# Redesigning a nanobody against a staphylococcal TIGR01741 family protein

Target, a TIGR01741 family protein from Staphylococcus: MTFEEKLSQMYNKIASEISGMIPVEWEQVFTIAYVTDQAGEVIFNYTKPGSDELNYYSDIPKDCNVSKDIFKNSWYKVYRMFEELRETFKEEELEPWTSCEFDFTRDGKLNVSFDYIDWVNSEFG

Starting nanobody, numbered sequentially along the chain: QVQLQESGGGLVQAGGSLRLSCKASGISLRIFIVTWYRQAPGKERELVALIFPLGTTHTVDSVKGRFTISRDNVQNTVYLEMNNLKPEDTAVYYCNARSPTTRESYWGQGTQVTVSS

Structure prediction before any mutation:
Amino acid sequence: MTFEEKLSQMYNKIASEISGMIPVEWEQVFTIAYVTDQAGEVIFNYTKPGSDELNYYSDIPKDCNVSKDIFKNSWYKVYRMFEELRETFKEEELEPWTSCEFDFTRDGKLNVSFDYIDWVNSEFG
Amino acid sequence: QVQLQESGGGLVQAGGSLRLSCKASGISLRIFIVTWYRQAPGKERELVALIFPLGTTHTVDSVKGRFTISRDNVQNTVYLEMNNLKPEDTAVYYCNARSPTTRESYWGQGTQVTVSS
């Protein structure tokens, strides 16, 4: 399996898991994962069909009546998928990224980009 | 109109404690990455601690075990609890809130922390 084929499989799994955490109709999902050896976070926000208004992932338990424990467990699974994705770069002797933008649409379009800014030791903004 | 207001700074003896607050208006901190920075005279601003929307935190090694960042979504406030303070912790402490989606960021005016030996 080539590196690119492995990435494609990982991207599909990540998109599937994130979309499964959104229990309502959605059109676009905007995801950013921050991953280092020490800490990280995955943030994803979505739009509903016919609206550009952002709905925040952290509101899903309250707004959609989803158990906080179930949501957190699914969130950790997604975070570990991004950790695995970053580890794949290390295995290929590529510089490990520190953030990943991972945006996708309901009709299957996916945009992935990586950034190498040291957000642990640098200023945001 | 967005404002971040730091408070809780002051003069404290080495070994003492302070609790900084960063209270926001015009935005909800629960959906922002909130970061405490500090800047000592003549030095570059450095990250101290941050908290993500779901509550994951990071603190730098130099303050690990002494400083704790936390958030109160009801008060729309992020705290930096500073214990066992050392003279090297002397700095102006700034609060920053950054949207992970739009990358817009907001800064407070800073609060002075001075640790005497």

Every structure and every effect on binding described here comes from computation, not from experiment.

## Round 1

What happens when the binder's CDR2 and CDR3 each give up a proline, through P53Y and P100G?

Computed binding goes down. Both changes should loosen the backbone, but neither design has a reliable pose, so contacts cannot explain the loss. The starting sequence remains the working design.

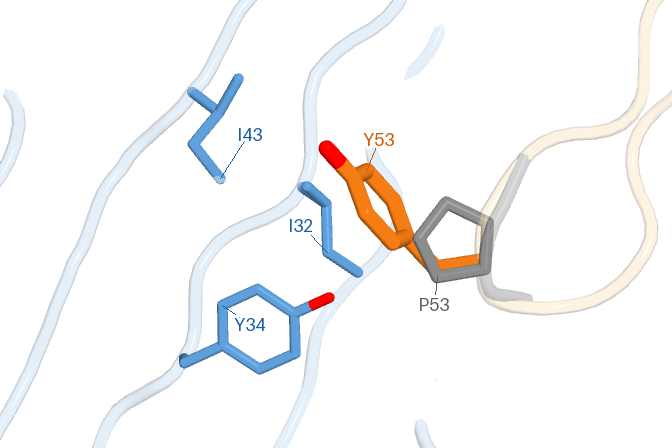
P53Y near target I32, Y34 and I43, with the old binder laid onto the new pose (old side chain gray, new orange, target residues blue). Each close-up shows one of several predicted models, with close polar atoms joined by dashes; the description keeps to bonds found in a majority of the models.

## Round 2

How does R98V in the binder's CDR3 fare?

It is predicted to impair binding. A long, positive side chain becomes short and nonpolar, but with the pose unsettled the cause is unknown. R98 stays.

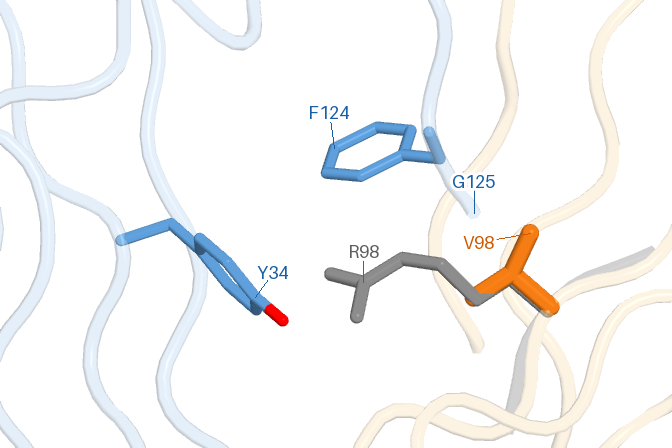
R98V beside target Y34, F124 and G125.

## Round 3

Does T35V in the binder's CDR1 make a difference?

Computed binding is about the same. Valine keeps threonine's shape while trading a hydroxyl for a methyl group, and the binder's placement remains uncertain. The change is not kept.

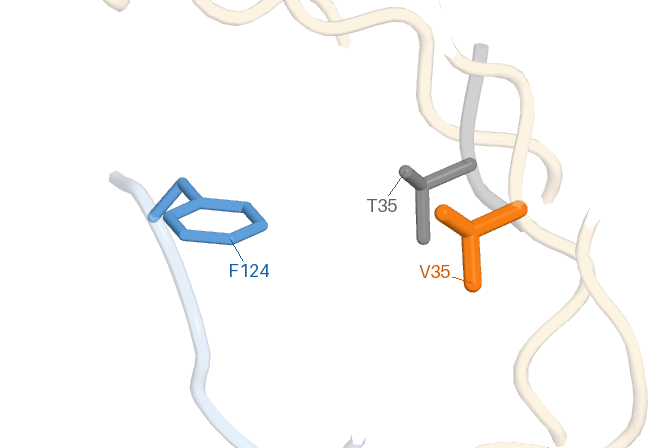
T35V near target F124.

## Round 4

What follows from I31F in CDR1 together with R103Y in CDR3?

The pair is inferior by the score. The binder gains aromatic rings and loses a positive charge, with no dependable pose to show which matters. Both changes are dropped.

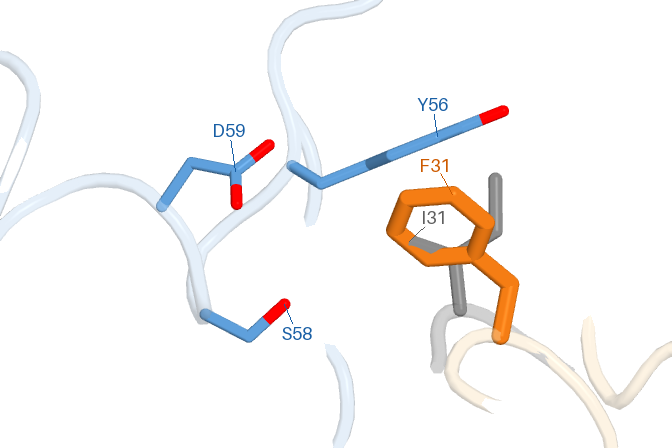
I31F near target Y56, S58 and D59.

## Round 5

What about a small polar residue at binder position 31, with I31T alone?

This is a predicted loss. Threonine offers less nonpolar surface than isoleucine, but the pose is too uncertain to tie that to any contact. The working design is unchanged.

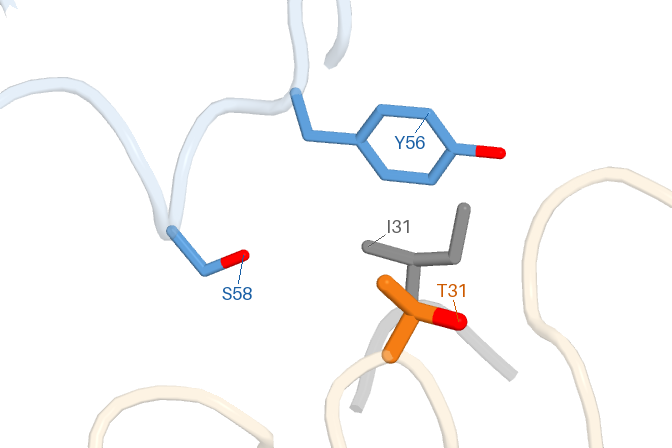
I31T near target Y56 and S58.

## Round 6

How does the binder respond to I31H in CDR1 with S99D in CDR3?

The modelled interaction gets much stronger, and a well-defined pose appears. Binder H31 rests against target Y56, a plausible pairing of flat rings, while binder D99 finds no consistent partner. The changes come together, so neither can take the credit alone. Both enter the working design.

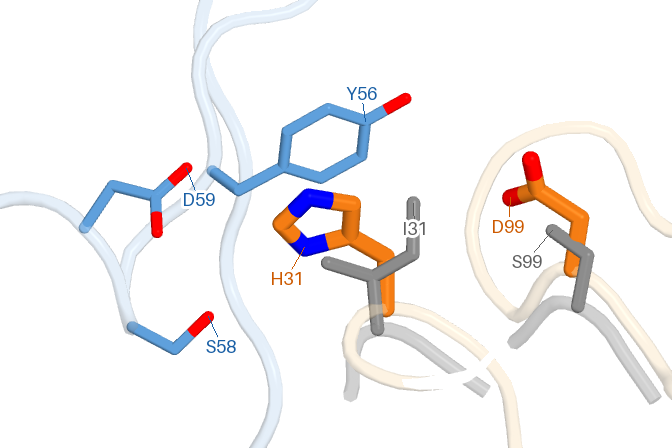
I31H and S99D with target Y56, S58 and D59.

## Round 7

What do the larger side chains of F52Y in CDR2 and T101F in CDR3 do?

They bring a large predicted loss. Binder F52 lies against target Y34, E41 and W119, whereas tyrosine meets G40 and E41, losing the aromatic partners. Binder T101 touches target F30 and L54 and hydrogen-bonds to N45; phenylalanine reaches target I32 and I43 as well, but cannot make that bond.

The backbone of binder P100 gains a hydrogen bond to target Y34, but binder I33 parts from target Y34, I43 and F124. The added bulk may disturb a close fit. Neither change is kept.

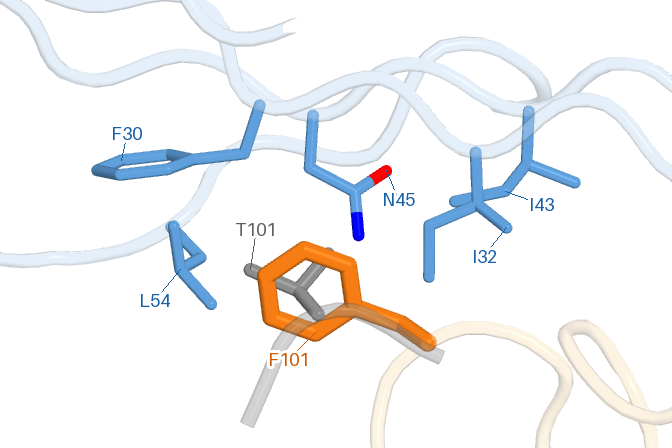
T101F among target F30, I32, I43, N45 and L54.

## Round 8

What if the binder gains a charge through F52K and sheds one through R103N?

Computed binding falls steeply, and the pose becomes unreliable. Beforehand, binder F52 sits against target Y34, E41 and W119, and binder R103 forms a salt bridge with target E101. Lysine lacks the ring and asparagine the charge, so either change could be responsible. Both are discarded.

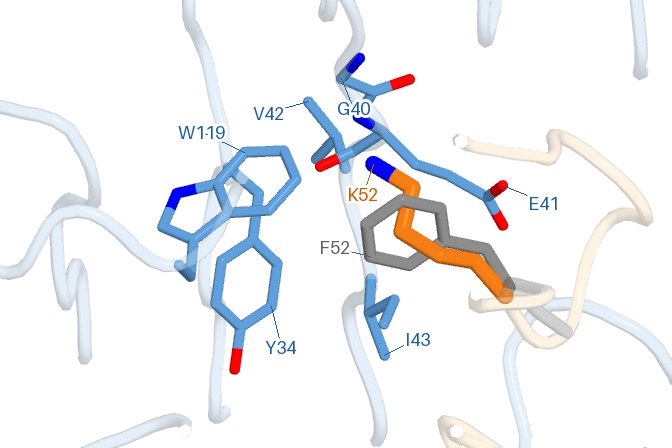
F52K, with the variant laid onto the earlier design's pose, near target Y34, E41 and W119.

## Round 9

How do R30L in CDR1 and L54V in CDR2 affect the binder?

They are predicted to impair binding severely. Binder R30 forms a salt bridge with target D59, which neutral leucine cannot replace. Binder L54 nestles against target Y57, S58, F71 and W75 and makes a backbone hydrogen bond to E41; the shorter valine only grazes E41, Y57 and S58.

Elsewhere, binder R98 gains a salt bridge to target E101, but binder Y37 and R45 lose target E123, among other shifts. The cost may therefore be spread across the interface. The working design keeps R30 and L54.

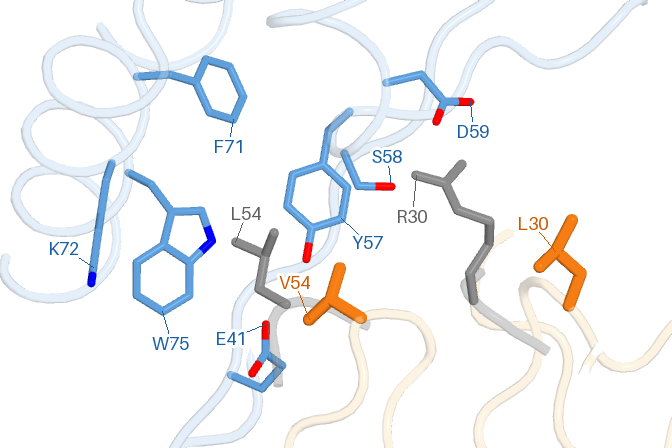
L54V and R30L with target E41, Y57, S58, D59, F71 and W75.

## Round 10

What does an aromatic ring do in place of the binder's arginine, in R98Y?

It gives a large predicted gain. Both side chains lie against target F124, but tyrosine's broad ring probably suits that phenylalanine better. Simply removing the charge seems insufficient, given the loss with valine in round 2, although that was in a different background.

Binder H31 also gains a hydrogen bond to target D59, while binder L47 and F52 reach target V120 and F124, respectively. R98Y joins the working design.

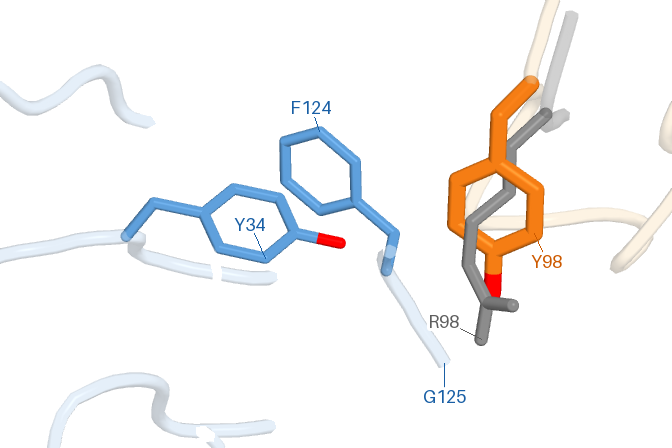
R98Y beside target Y34, F124 and G125.

## Round 11

What is the effect of P53T in the binder's CDR2?

The modelled interaction gets weaker. Proline leans on target Y57, whereas threonine hydrogen-bonds to target E41 and Y57. However, binder L54 loses touch with target F71, and binder T56 loses its hydrogen bond to target E41. Proline may hold the loop in a shape worth more than the new bonds, and it stays.

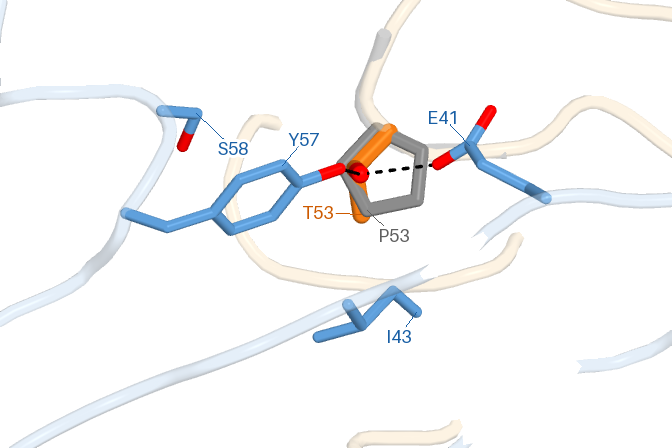
P53T with target E41, I43, Y57 and S58.

## Round 12

What happens when binder positions 31 and 99 change again, through H31F and D99Q?

Computed binding hardly moves. Phenylalanine keeps histidine's packing against target Y56 and D59 but loses the hydrogen bond to D59. Binder D99 by now hydrogen-bonds to target Y56, while glutamine merely brushes N45 and Y56. These bonds may be dispensable, or the changes may offset each other. H31 and D99 remain.

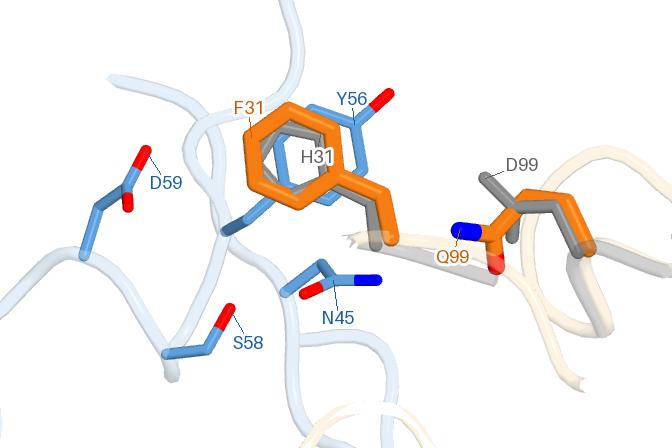
H31F and D99Q with target N45, Y56, S58 and D59.

## Round 13

How does the binder fare with S28T in CDR1 and G55R in CDR2?

The pair is superior by the score, though the contacts do not explain why. Binder position 28 has no lasting partner before or after, position 55 only skims target E41 either way, and binder F52 loses contact with target F124. Both changes are carried forward.

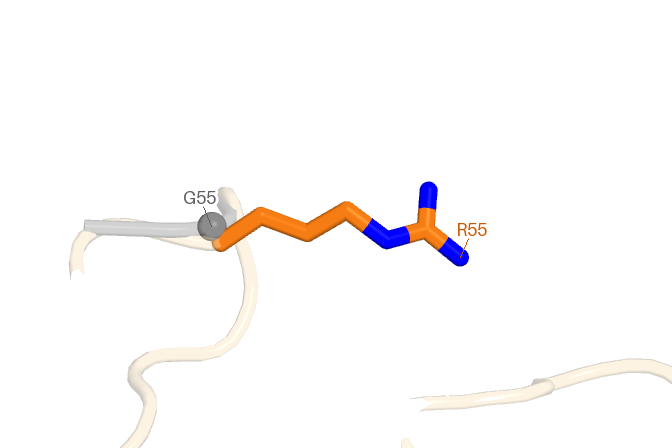
G55R, with no target residue close enough to be drawn.

## Round 14

What comes of L54G in CDR2 combined with D99T in CDR3?

Computed binding goes down sharply. Glycine makes backbone hydrogen bonds to target E41 and Y57, but has nothing to replace leucine's packing against Y57, S58, F71 and W75. Threonine loses binder D99's hydrogen bond to target Y56, while binder P53 gains contact with target I43.

Since round 12 tolerates losing that bond, the missing leucine is the likelier cause, though it is not isolated. Neither change is kept.

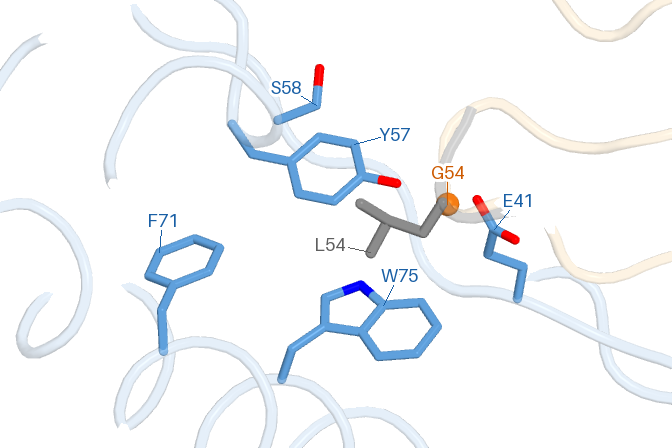
L54G with target E41, Y57, S58, F71 and W75.

## Round 15

How do the neighboring CDR2 changes P53Y and L54T fare?

They are far inferior by the score. Tyrosine extends proline's contact with target Y57 to I43 and Y56, but threonine retains only Y57 among leucine's partners. Binder F52 and H58 also lose target G40 and Q38, respectively. An altered loop shape and a shorter, more polar residue 54 may both contribute. The working design stands.

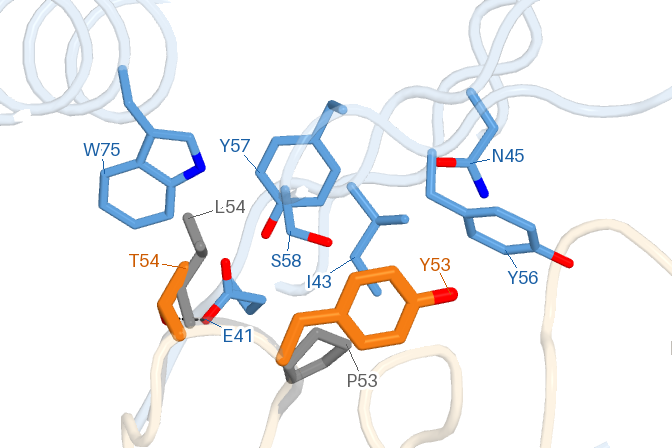
L54T and P53Y with target E41, I43, Y56, Y57, S58 and W75.

## What this target wants from a binder

The best design comes from round 13 and carries S28T, I31H, G55R, R98Y and S99D. It has a confidently modelled interface and a large predicted gain over the start.

Its sequence: QVQLQESGGGLVQAGGSLRLSCKASGITLRHFIVTWYRQAPGKERELVALIFPLRTTHTVDSVKGRFTISRDNVQNTVYLEMNNLKPEDTAVYYCNAYDPTTRESYWGQGTQVTVSS

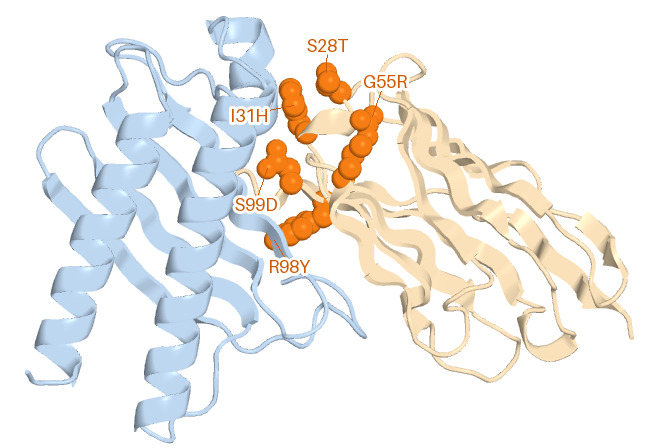
The whole final complex, with the target pale blue, the binder pale orange and side chains that differ from the start as orange spheres.

The predictions favor aromatic and nonpolar side chains against the target's exposed rings. The clearest case is binder Y98 against target F124. Binder F52 covers target Y34 and W119, binder I33 and P100 meet target Y34 and I43, and binder L54 is long enough to reach target F71 and W75, probably helped by the adjacent proline. At binder position 31, a ring appears to suit target Y56.

Around this core, the favored design answers acidic residues with arginines: binder R30, R45 and R103 pair with target D59, E123 and E101, respectively. The small hydroxyl-bearing side chains of binder T56 and T101 hydrogen-bond to target E41 and N45.

The predictions argue against replacing binder P53. They also disfavor shortening L54, replacing F52, enlarging T101 or neutralizing R30 or R103 in the binder, although that evidence comes from paired changes. Overall, they favor preserving the existing packing over adding hydrogen bonds or bulk at its expense.